User: The target is a bacterial ferrous iron transporter FeoA-like domain-containing protein, and the binder is a nanobody.

Target: MEERISLTEMNANEFGKVVELIGGHGMVKSLENMGIRIGTEIRKVSQQLMGGPVIVSQGNTRVAIGYGMAKRIIIEVKK

Starting design: QVQLQESGGGLVQAGGSLRLSCAASGRTYSLFSMGWFRQAPGTEREFVAAIYISTGRTYYADSVKGRFTISIDKAKNTVYLQMNSLKPEDTAVYYCAADELGSGRDYVDYWGQGTQVTVSS

A model of the two together, with the target as the first chain:
């Protein structure tokens, strides 16, 4: 039913929930300042390009996440 | 360190097909994704397709959707790009690209040397 993938692997308009952050305290803090933490529900706004920034929406707010950090955000999505 | 070697390029008539291969060697266990970019003379390198190694999820540039298929043989650490219904605008040098989860970088970690694809009308 559910699958765990990197944020970069989400398709455009796919919904998911943040379930893991693979990184140190600094990465976690940066994401929290953007409103992203374990449990946050997001929608992927645009199709991911290798090496390009990742745009997600959280409610009516759009957040841009660098590709390097986005790789390390693990999302639970429905298959 | 990882090295990437492309093969399979060549000259083909419009409407034809080619299959590109990219073999990865070195510390390949750390790879997160592999893919293809292309560059025609006088243009910027553009994204073509990518595959995420663990999940097998794939992504394509709009210009190649429905015509190109990316796949991976994990046992050989080799990624393939099946290119069907080729058009003259697909003419370019095709570069294999690879990227590690742990790099934290906002750009591709490894590039191949490139293989020429020429599509004649």
């Amino acid at each position: 039913m559910e699958e765990r993938i990197s944020l970069t692997e989400m398709n455009a308009n796919e919904f998911g929930k943040v379930v893991e952050l693979i990184g140190g305290h600094g990465m976690v803090k940066s994401l929290e300042n953007m409103g992203i933490r374990i449990g946050t529900e997001i929608r992927k706004v645009s199709q991911q390009l290798m090496g390009g920034p990742v745009i997600v929406s959280q409610g009516n707010t759009r957040v841009a996440i660098g590709y390097g950090m986005a790789k390390r955000i693990i999302i639970e999505v429905k298959k | 360190q990882v090295q990437l070697q492309e093969s399979g390029g060549g000259l083909v008539q419009a409407g034809g097909s080619l299959r590109l291969s990219c073999a990865a060697s070195g510390r390949t266990y750390s790879l997160f994704s592999m893919g293809w970019f292309r560059q025609a003379p006088g243009t910027e390198r553009e994204f073509v397709a990518a595959i995420y190694i663990s999940t097998g999820r794939t992504y394509y540039a709009d210009s190649v959707k429905g015509r190109f298929t990316i796949s991976i043989d994990k046992a050989k650490n080799t990624v393939y790009l099946q290119m069907n219904s080729l058009k003259p605008e697909d003419t370019a040098v095709y570069y294999c690209a690879a990227d590690e989860l742990g790099s934290g970088r906002d750009y591709v970690d490894y590039w191949g040397q490139g293989t020429q694809v020429t599509v004649s009308s």

How does this design sit on the target?

Advisor: The binder's Phe37, Phe47, Ala50 and Ala97 gather around target Met50. In CDR2, Tyr52, Thr55, Arg57 and Tyr59 converge on target Glu9. CDR3 and the binder's Phe32 meet target Lys71, with CDR3 also reaching target Tyr67, Gly68 and Arg72.

All structures and outcomes here are computed predictions, so real binding may differ. Numbering runs sequentially along each chain, without an antibody scheme. Mutations are always in the binder, and each mutant is compared with the reference, the best design so far.

User: Would Tyr59Arg + Glu100Arg + Tyr107Phe bind any differently from the starting design?

Advisor: No, predicted binding is essentially the same, and the reference stays. Tyr59 hydrogen-bonds to the backbone of target Glu9; arginine also reaches target Thr8, Met10, Asn11 and Gln48. Its charge near target Lys44, plus lost CDR3 contacts with target Gly66 and Gly68, may offset that gain. Position 100 keeps its backbone bond to target Lys71.

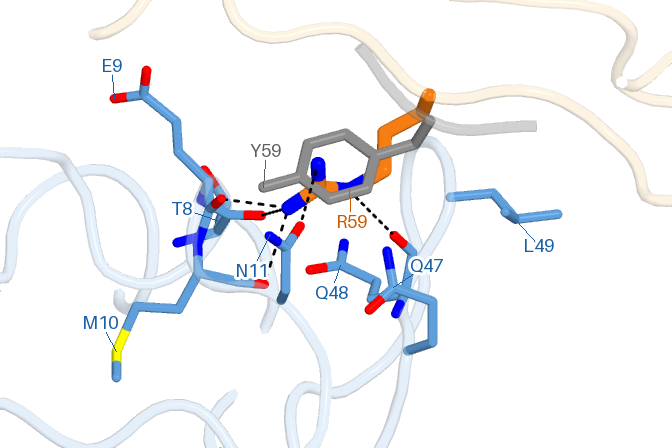
Tyr59Arg is shown with the old side chain gray, the new one orange, and target residues including Glu9, Asn11 and Gln48 blue. In every panel, a dashed line is a polar contact in that particular model; some don't hold up in repeat predictions, and the text doesn't count them.

User: Characterise the effect of Gly35Glu + Tyr52Asn on binding.

Advisor: Strongly unfavourable: predicted binding suffers greatly, with no reliable placement of the binder. Tyr52 rests against target Thr8 and Glu9 and bonds to the former's backbone, which asparagine may be too short to reach. Glutamate could also crowd target Met50, which Gly35 only grazes.

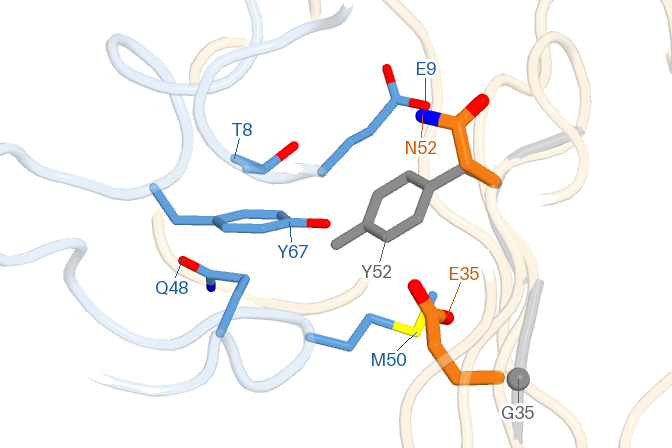
Gly35Glu + Tyr52Asn is overlaid on the reference pose near target Thr8, Glu9 and Met50.

User: Does the Tyr52Ile + Asp106Arg mutant bind less well than the reference?

Advisor: Yes, far less well in the prediction, and its pose is uncertain. Isoleucine cannot supply tyrosine's side-chain hydrogen bond. Asp106 bonds to the backbone of target Tyr67 and Gly68, a role probably ill suited to long, positive arginine.

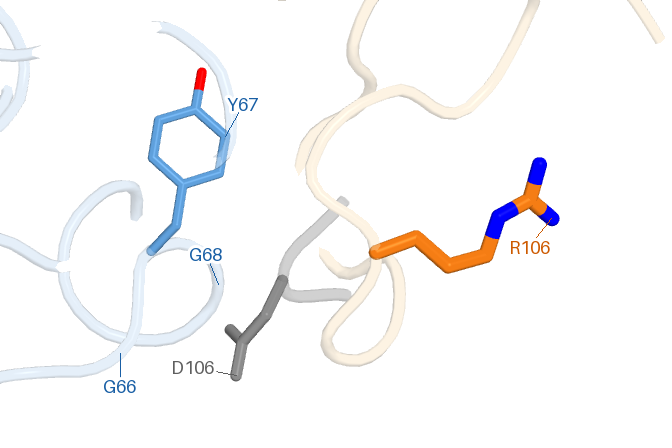
Asp106Arg is overlaid on the reference pose beside target Gly66, Tyr67 and Gly68.

User: Would Ser33Phe + Arg57Lys change how the binder holds the target?

Advisor: Yes, it is expected to bind far more weakly, with no dependable pose. Arg57 forms salt bridges to target Glu3 and Glu14, a network lysine may not reproduce despite its charge. Phenylalanine also adds bulk where Ser33 skims target Met50 and Tyr67.

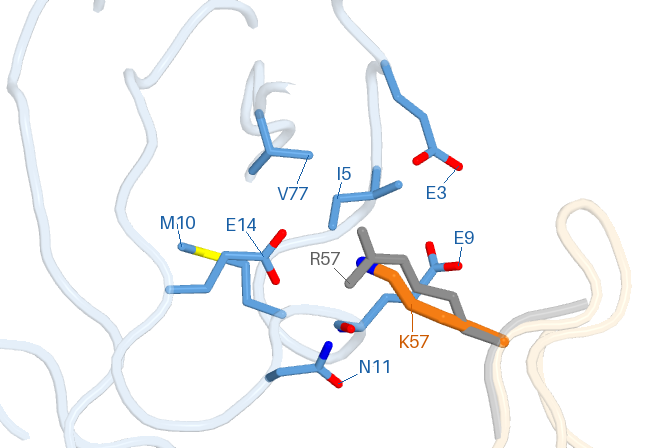
Arg57Lys is superimposed on the reference pose near target Glu3, Glu9 and Glu14.

User: Characterise the effect of Asp99Glu + Gly104Pro.

Advisor: Unfavourable: modelled binding suffers, and the new contacts are unclear. Asp99 hydrogen-bonds to target Tyr67 and pairs with target Lys71. Glutamate's extra length might misplace the charge, or proline might restrict a loop shape that glycine allows.

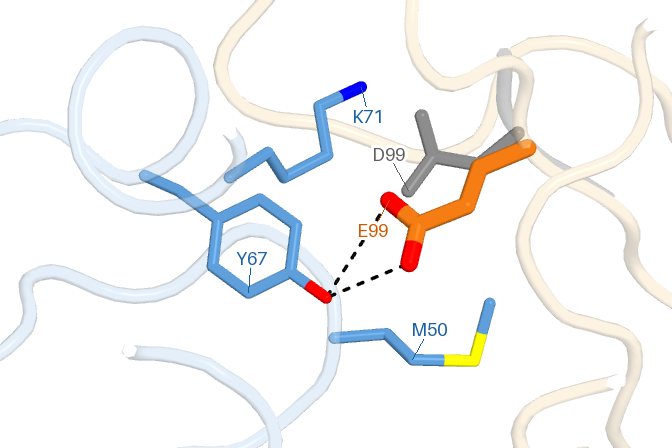
Asp99Glu appears with target Met50, Tyr67 and Lys71.

User: Does Tyr52Leu + Gly104Gln + Asp106Leu bind less well than the reference?

Advisor: Yes, predicted binding is far poorer, without a convincing arrangement. Neither leucine can make the side-chain hydrogen bonds that Tyr52 and Asp106 offer the target backbone. Glutamine also enlarges a position near target Gly68, so the blame cannot be apportioned.

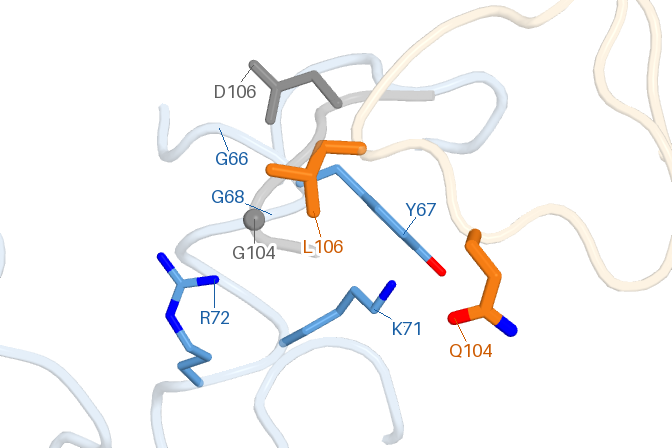
Gly104Gln + Asp106Leu is shown near target Tyr67, Gly68 and Arg72.

User: Would Tyr52Asn + Tyr59Trp bind any differently?

Advisor: Yes, far more weakly by prediction, with its placement in doubt. Both tyrosines bond to the target backbone, at Thr8 and Glu9. Shrinking one while enlarging the other plausibly spoils that fit.

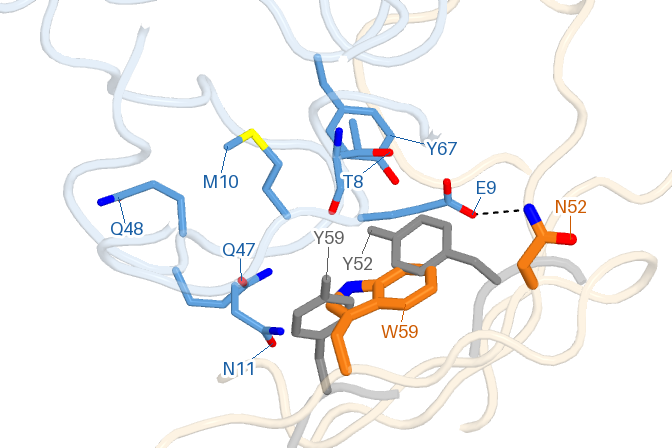
Tyr52Asn + Tyr59Trp appears with target Thr8, Glu9 and Gln47.

User: Characterise what Leu101Pro + Asp106Gly does to binding.

Advisor: It is unfavourable: computed binding falls, and no trustworthy pose emerges. The mutant gives up the leucine lying against target Lys71 and Arg72 and the carboxylate bonded to target Tyr67 and Gly68. Both replacements could also reshape CDR3.

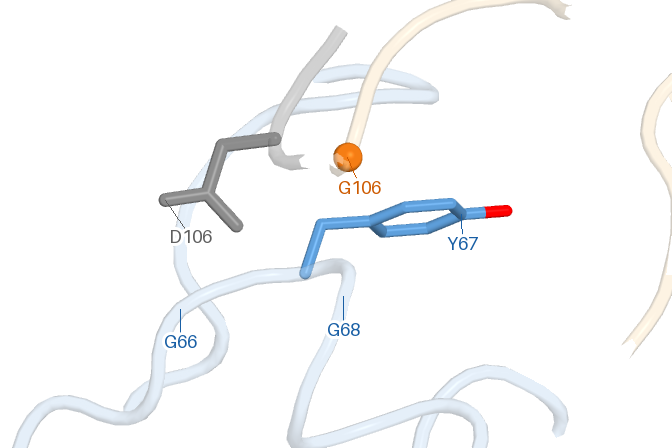
Asp106Gly is drawn beside target Gly66, Tyr67 and Gly68.

User: Does Gly102Arg + Asp109Asn bind less well than the reference?

Advisor: No, it is predicted to bind better and becomes the reference. Gly102 and Asp109 only brush target Arg72 and Lys71, respectively, and neither replacement makes a lasting contact. Binder Ser103 now bonds to target Lys71 through its backbone instead of its side chain, but the contacts do not clearly explain the gain.

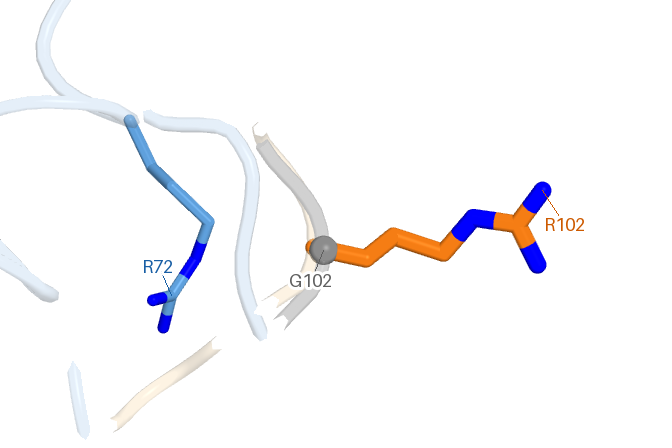
Gly102Arg is shown with target Arg72.

User: Would Asp99Val + Tyr107Gly bind any differently from this reference?

Advisor: No, essentially no differently in the prediction, so neither mutation is kept. Valine trades aspartate's hydrogen bond and salt bridge for packing against target Met50, Tyr67 and Lys71. Gly107 gains a backbone bond to target Gly51, which may help compensate.

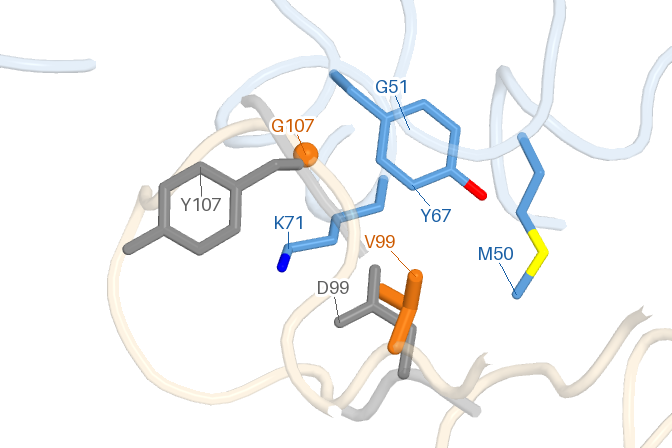
Asp99Val + Tyr107Gly appears with target Met50, Gly51, Tyr67 and Lys71.

User: Characterise the effect of Phe32Val + Ser33Thr + Arg57His.

Advisor: Very unfavourable: predicted binding drops sharply, leaving the pose unresolved. Valine offers less surface than the ring lying on target Ser6 and Lys71. Histidine, shorter and mostly neutral, probably cannot replace arginine's salt bridges. The threonine's contribution is unclear.

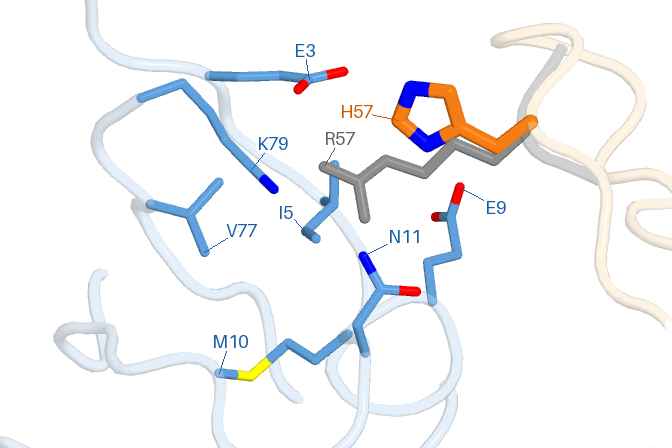
Arg57His is overlaid on the reference pose near target Glu3, Ile5 and Glu9.

User: Does Thr55Ala + Tyr59Lys + Gly104Thr bind less well than the reference?

Advisor: Yes, less well as modelled. Alanine loses threonine's hydrogen bond to target Glu9. Lysine swaps tyrosine's bond to the target backbone at Glu9 for bonds at Thr8 and Met10, but brings positive charge near target Lys44. Either could hurt, while position 104 stays peripheral.

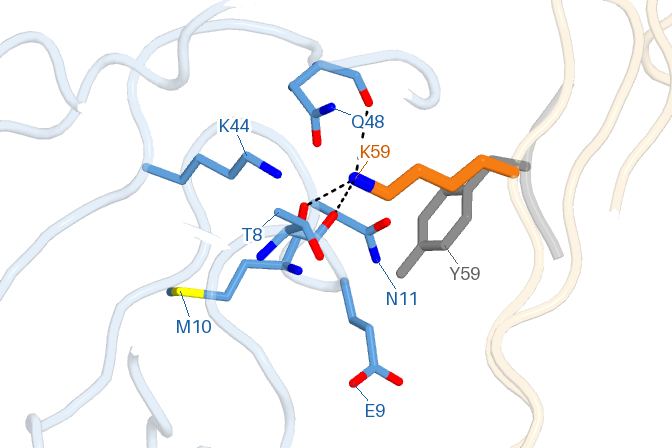
Tyr59Lys is drawn with target Thr8, Glu9, Met10 and Lys44.

User: Would Thr55Ser + Asn109Asp alter binding?

Advisor: Yes, it is expected to bind more weakly. Serine keeps the hydrogen bond to target Glu9 but loses threonine's packing there. Restoring Asp109 undoes part of the earlier favourable pair, and binder Ser103 returns to its side-chain bond with target Lys71. Either mutation could be responsible.

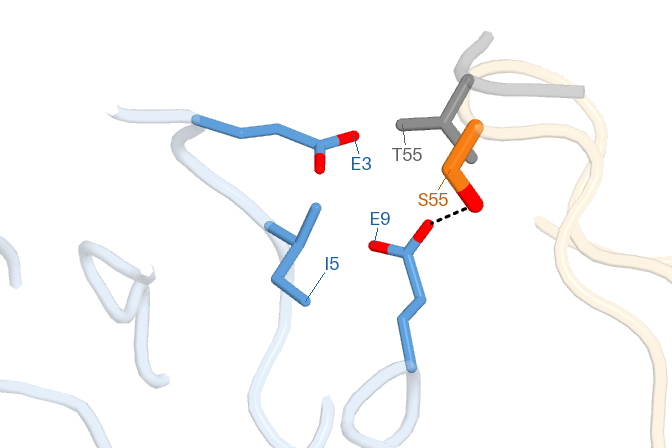
Thr55Ser appears beside target Glu3, Ile5 and Glu9.

User: Characterise the effect of Arg105Ser + Val108Pro.

Advisor: Favourable: predicted binding improves, making this the reference. Proline lies against target Met50 as valine does, and position 105 remains marginal. Binder Asp106 gains a backbone bond to target Gly52 and binder Tyr52 meets target Gln48, although binder Asp99 loses its bond to target Tyr67. Proline may steady a useful CDR3 shape.

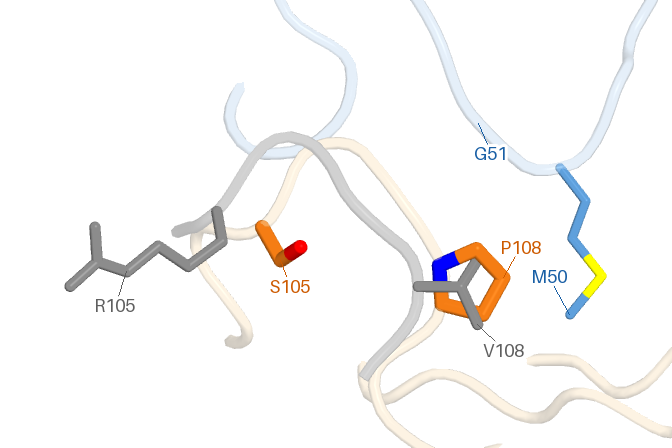
Arg105Ser + Val108Pro is shown with target Met50 and Gly51.

User: Does Tyr52Arg + Thr55His bind less well than this reference?

Advisor: Yes, far less well by prediction. Arginine gains a salt bridge to target Glu9 but forfeits tyrosine's hydrogen bonds to target Thr8, Gln48 and Tyr67. Histidine loses threonine's bond to target Glu9. Complementary charge apparently cannot make up for that network.

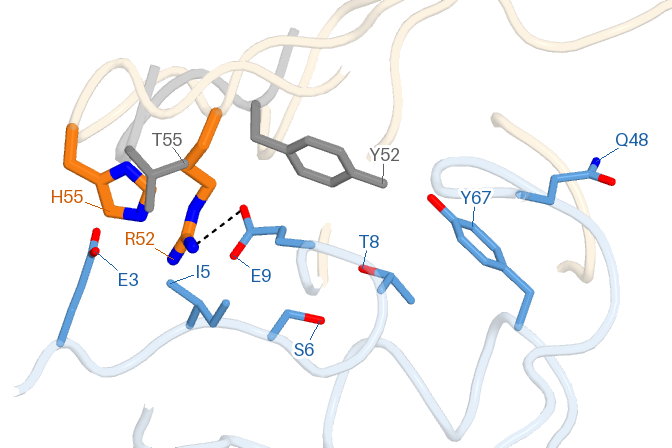
Tyr52Arg + Thr55His appears with target Thr8, Glu9, Gln48 and Tyr67.

User: Would Arg102Gly + Pro108Val bind any differently?

Advisor: Yes, computed binding is weaker. Valine still touches target Met50, and position 102 stays at the margin. Despite some gains elsewhere, binder Phe32 and Tyr52 lose packing on target Glu9 and Gln48, respectively, suggesting that these reversions subtly shift how the binder sits.

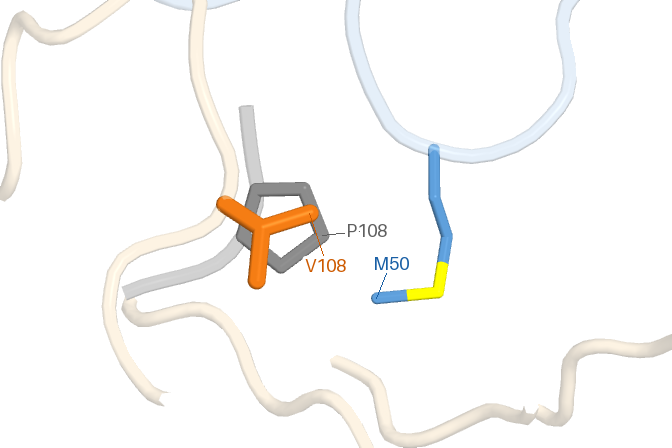
Pro108Val is drawn beside target Met50.

User: Characterise the effect of Thr55Ser + Tyr59Asn + Ser105Asn.

Advisor: Favourable: modelled binding improves, and all three join the reference. Serine retains the bond to target Glu9. Asn59 gives up tyrosine's packing and bonds to the target backbone at Gln48 instead of Glu9, while Asn105 makes only glancing contact. Binder Arg57 gains packing on target Ile5, and binder Asp106 loses its bond to target Tyr67. Thr55Ser also occurs in an unfavourable mutant, and no single mutation can take the credit.

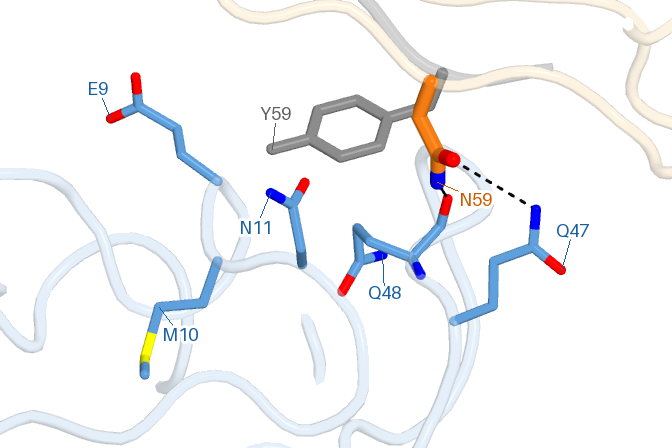
Tyr59Asn is shown with target Glu9, Asn11 and Gln48.

User: Does Arg57Tyr + Arg102Tyr bind less well than the reference?

Advisor: Yes, it is predicted to bind far less well. Tyr57 hydrogen-bonds to target Glu3 and keeps the packing, but lacks arginine's salt bridges to target Glu3 and Glu14. That loss probably outweighs Tyr102's added packing against target Ile22 and Arg72.

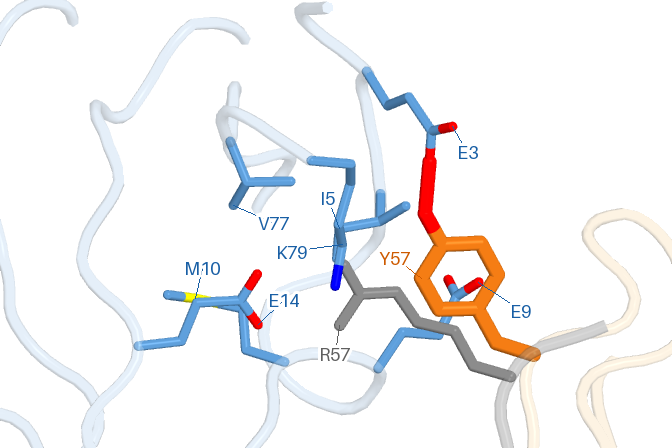
Arg57Tyr appears with target Glu3, Ile5, Glu9 and Glu14.

User: Which design comes out best overall?

Advisor: The one carrying Thr55Ser + Tyr59Asn + Gly102Arg + Arg105Asn + Val108Pro + Asp109Asn. It is predicted to bind far better than the start, with moderate confidence in its interface.

Its sequence: QVQLQESGGGLVQAGGSLRLSCAASGRTYSLFSMGWFRQAPGTEREFVAAIYISSGRTNYADSVKGRFTISIDKAKNTVYLQMNSLKPEDTAVYYCAADELRSGNDYPNYWGQGTQVTVSS

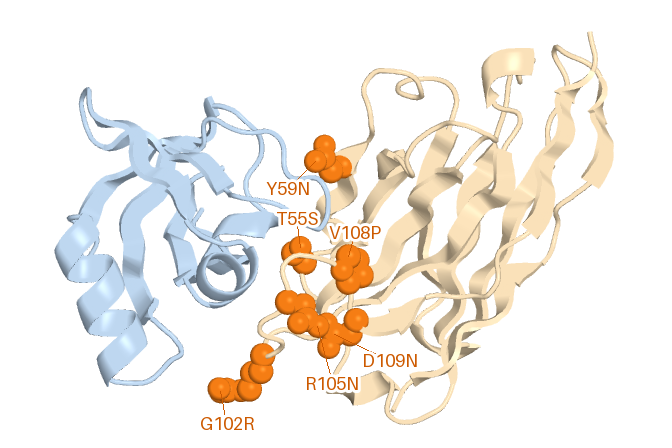
The whole complex shows the target pale blue and the binder pale orange, with side chains that differ from the start as orange spheres.

User: What does this target want from a binder?

Advisor: The predictions favour tyrosine at binder position 52, bonding to the backbone of target Thr8, and arginine at 57, bridging target Glu3 and Glu14. Every mutant replacing either fares far worse, though always alongside other mutations. Nearby, a small hydroxyl side chain at 55 suits target Glu9, and neutral, polar asparagine fits at 59.

Target Met50 sits among the binder's nonpolar Phe37, Phe47, Ala50 and Pro108, the first three untested by mutation. Target Lys71 is met by binder Phe32, Leu101, Asp99 and the CDR3 backbone, although the Asp99 salt bridge appears replaceable in one combination. Lightly contacting CDR3 positions are worth varying, since every improvement includes one.

The predictions argue against swapping out binder Tyr52 or Arg57, or removing the hydroxyl at 55 or the aspartate at 106. Mutants with positive charge at 59, near target Lys44, show no advantage. Proline seems to depend on its site, accompanying a predicted gain at 108 but losses at 101 and 104.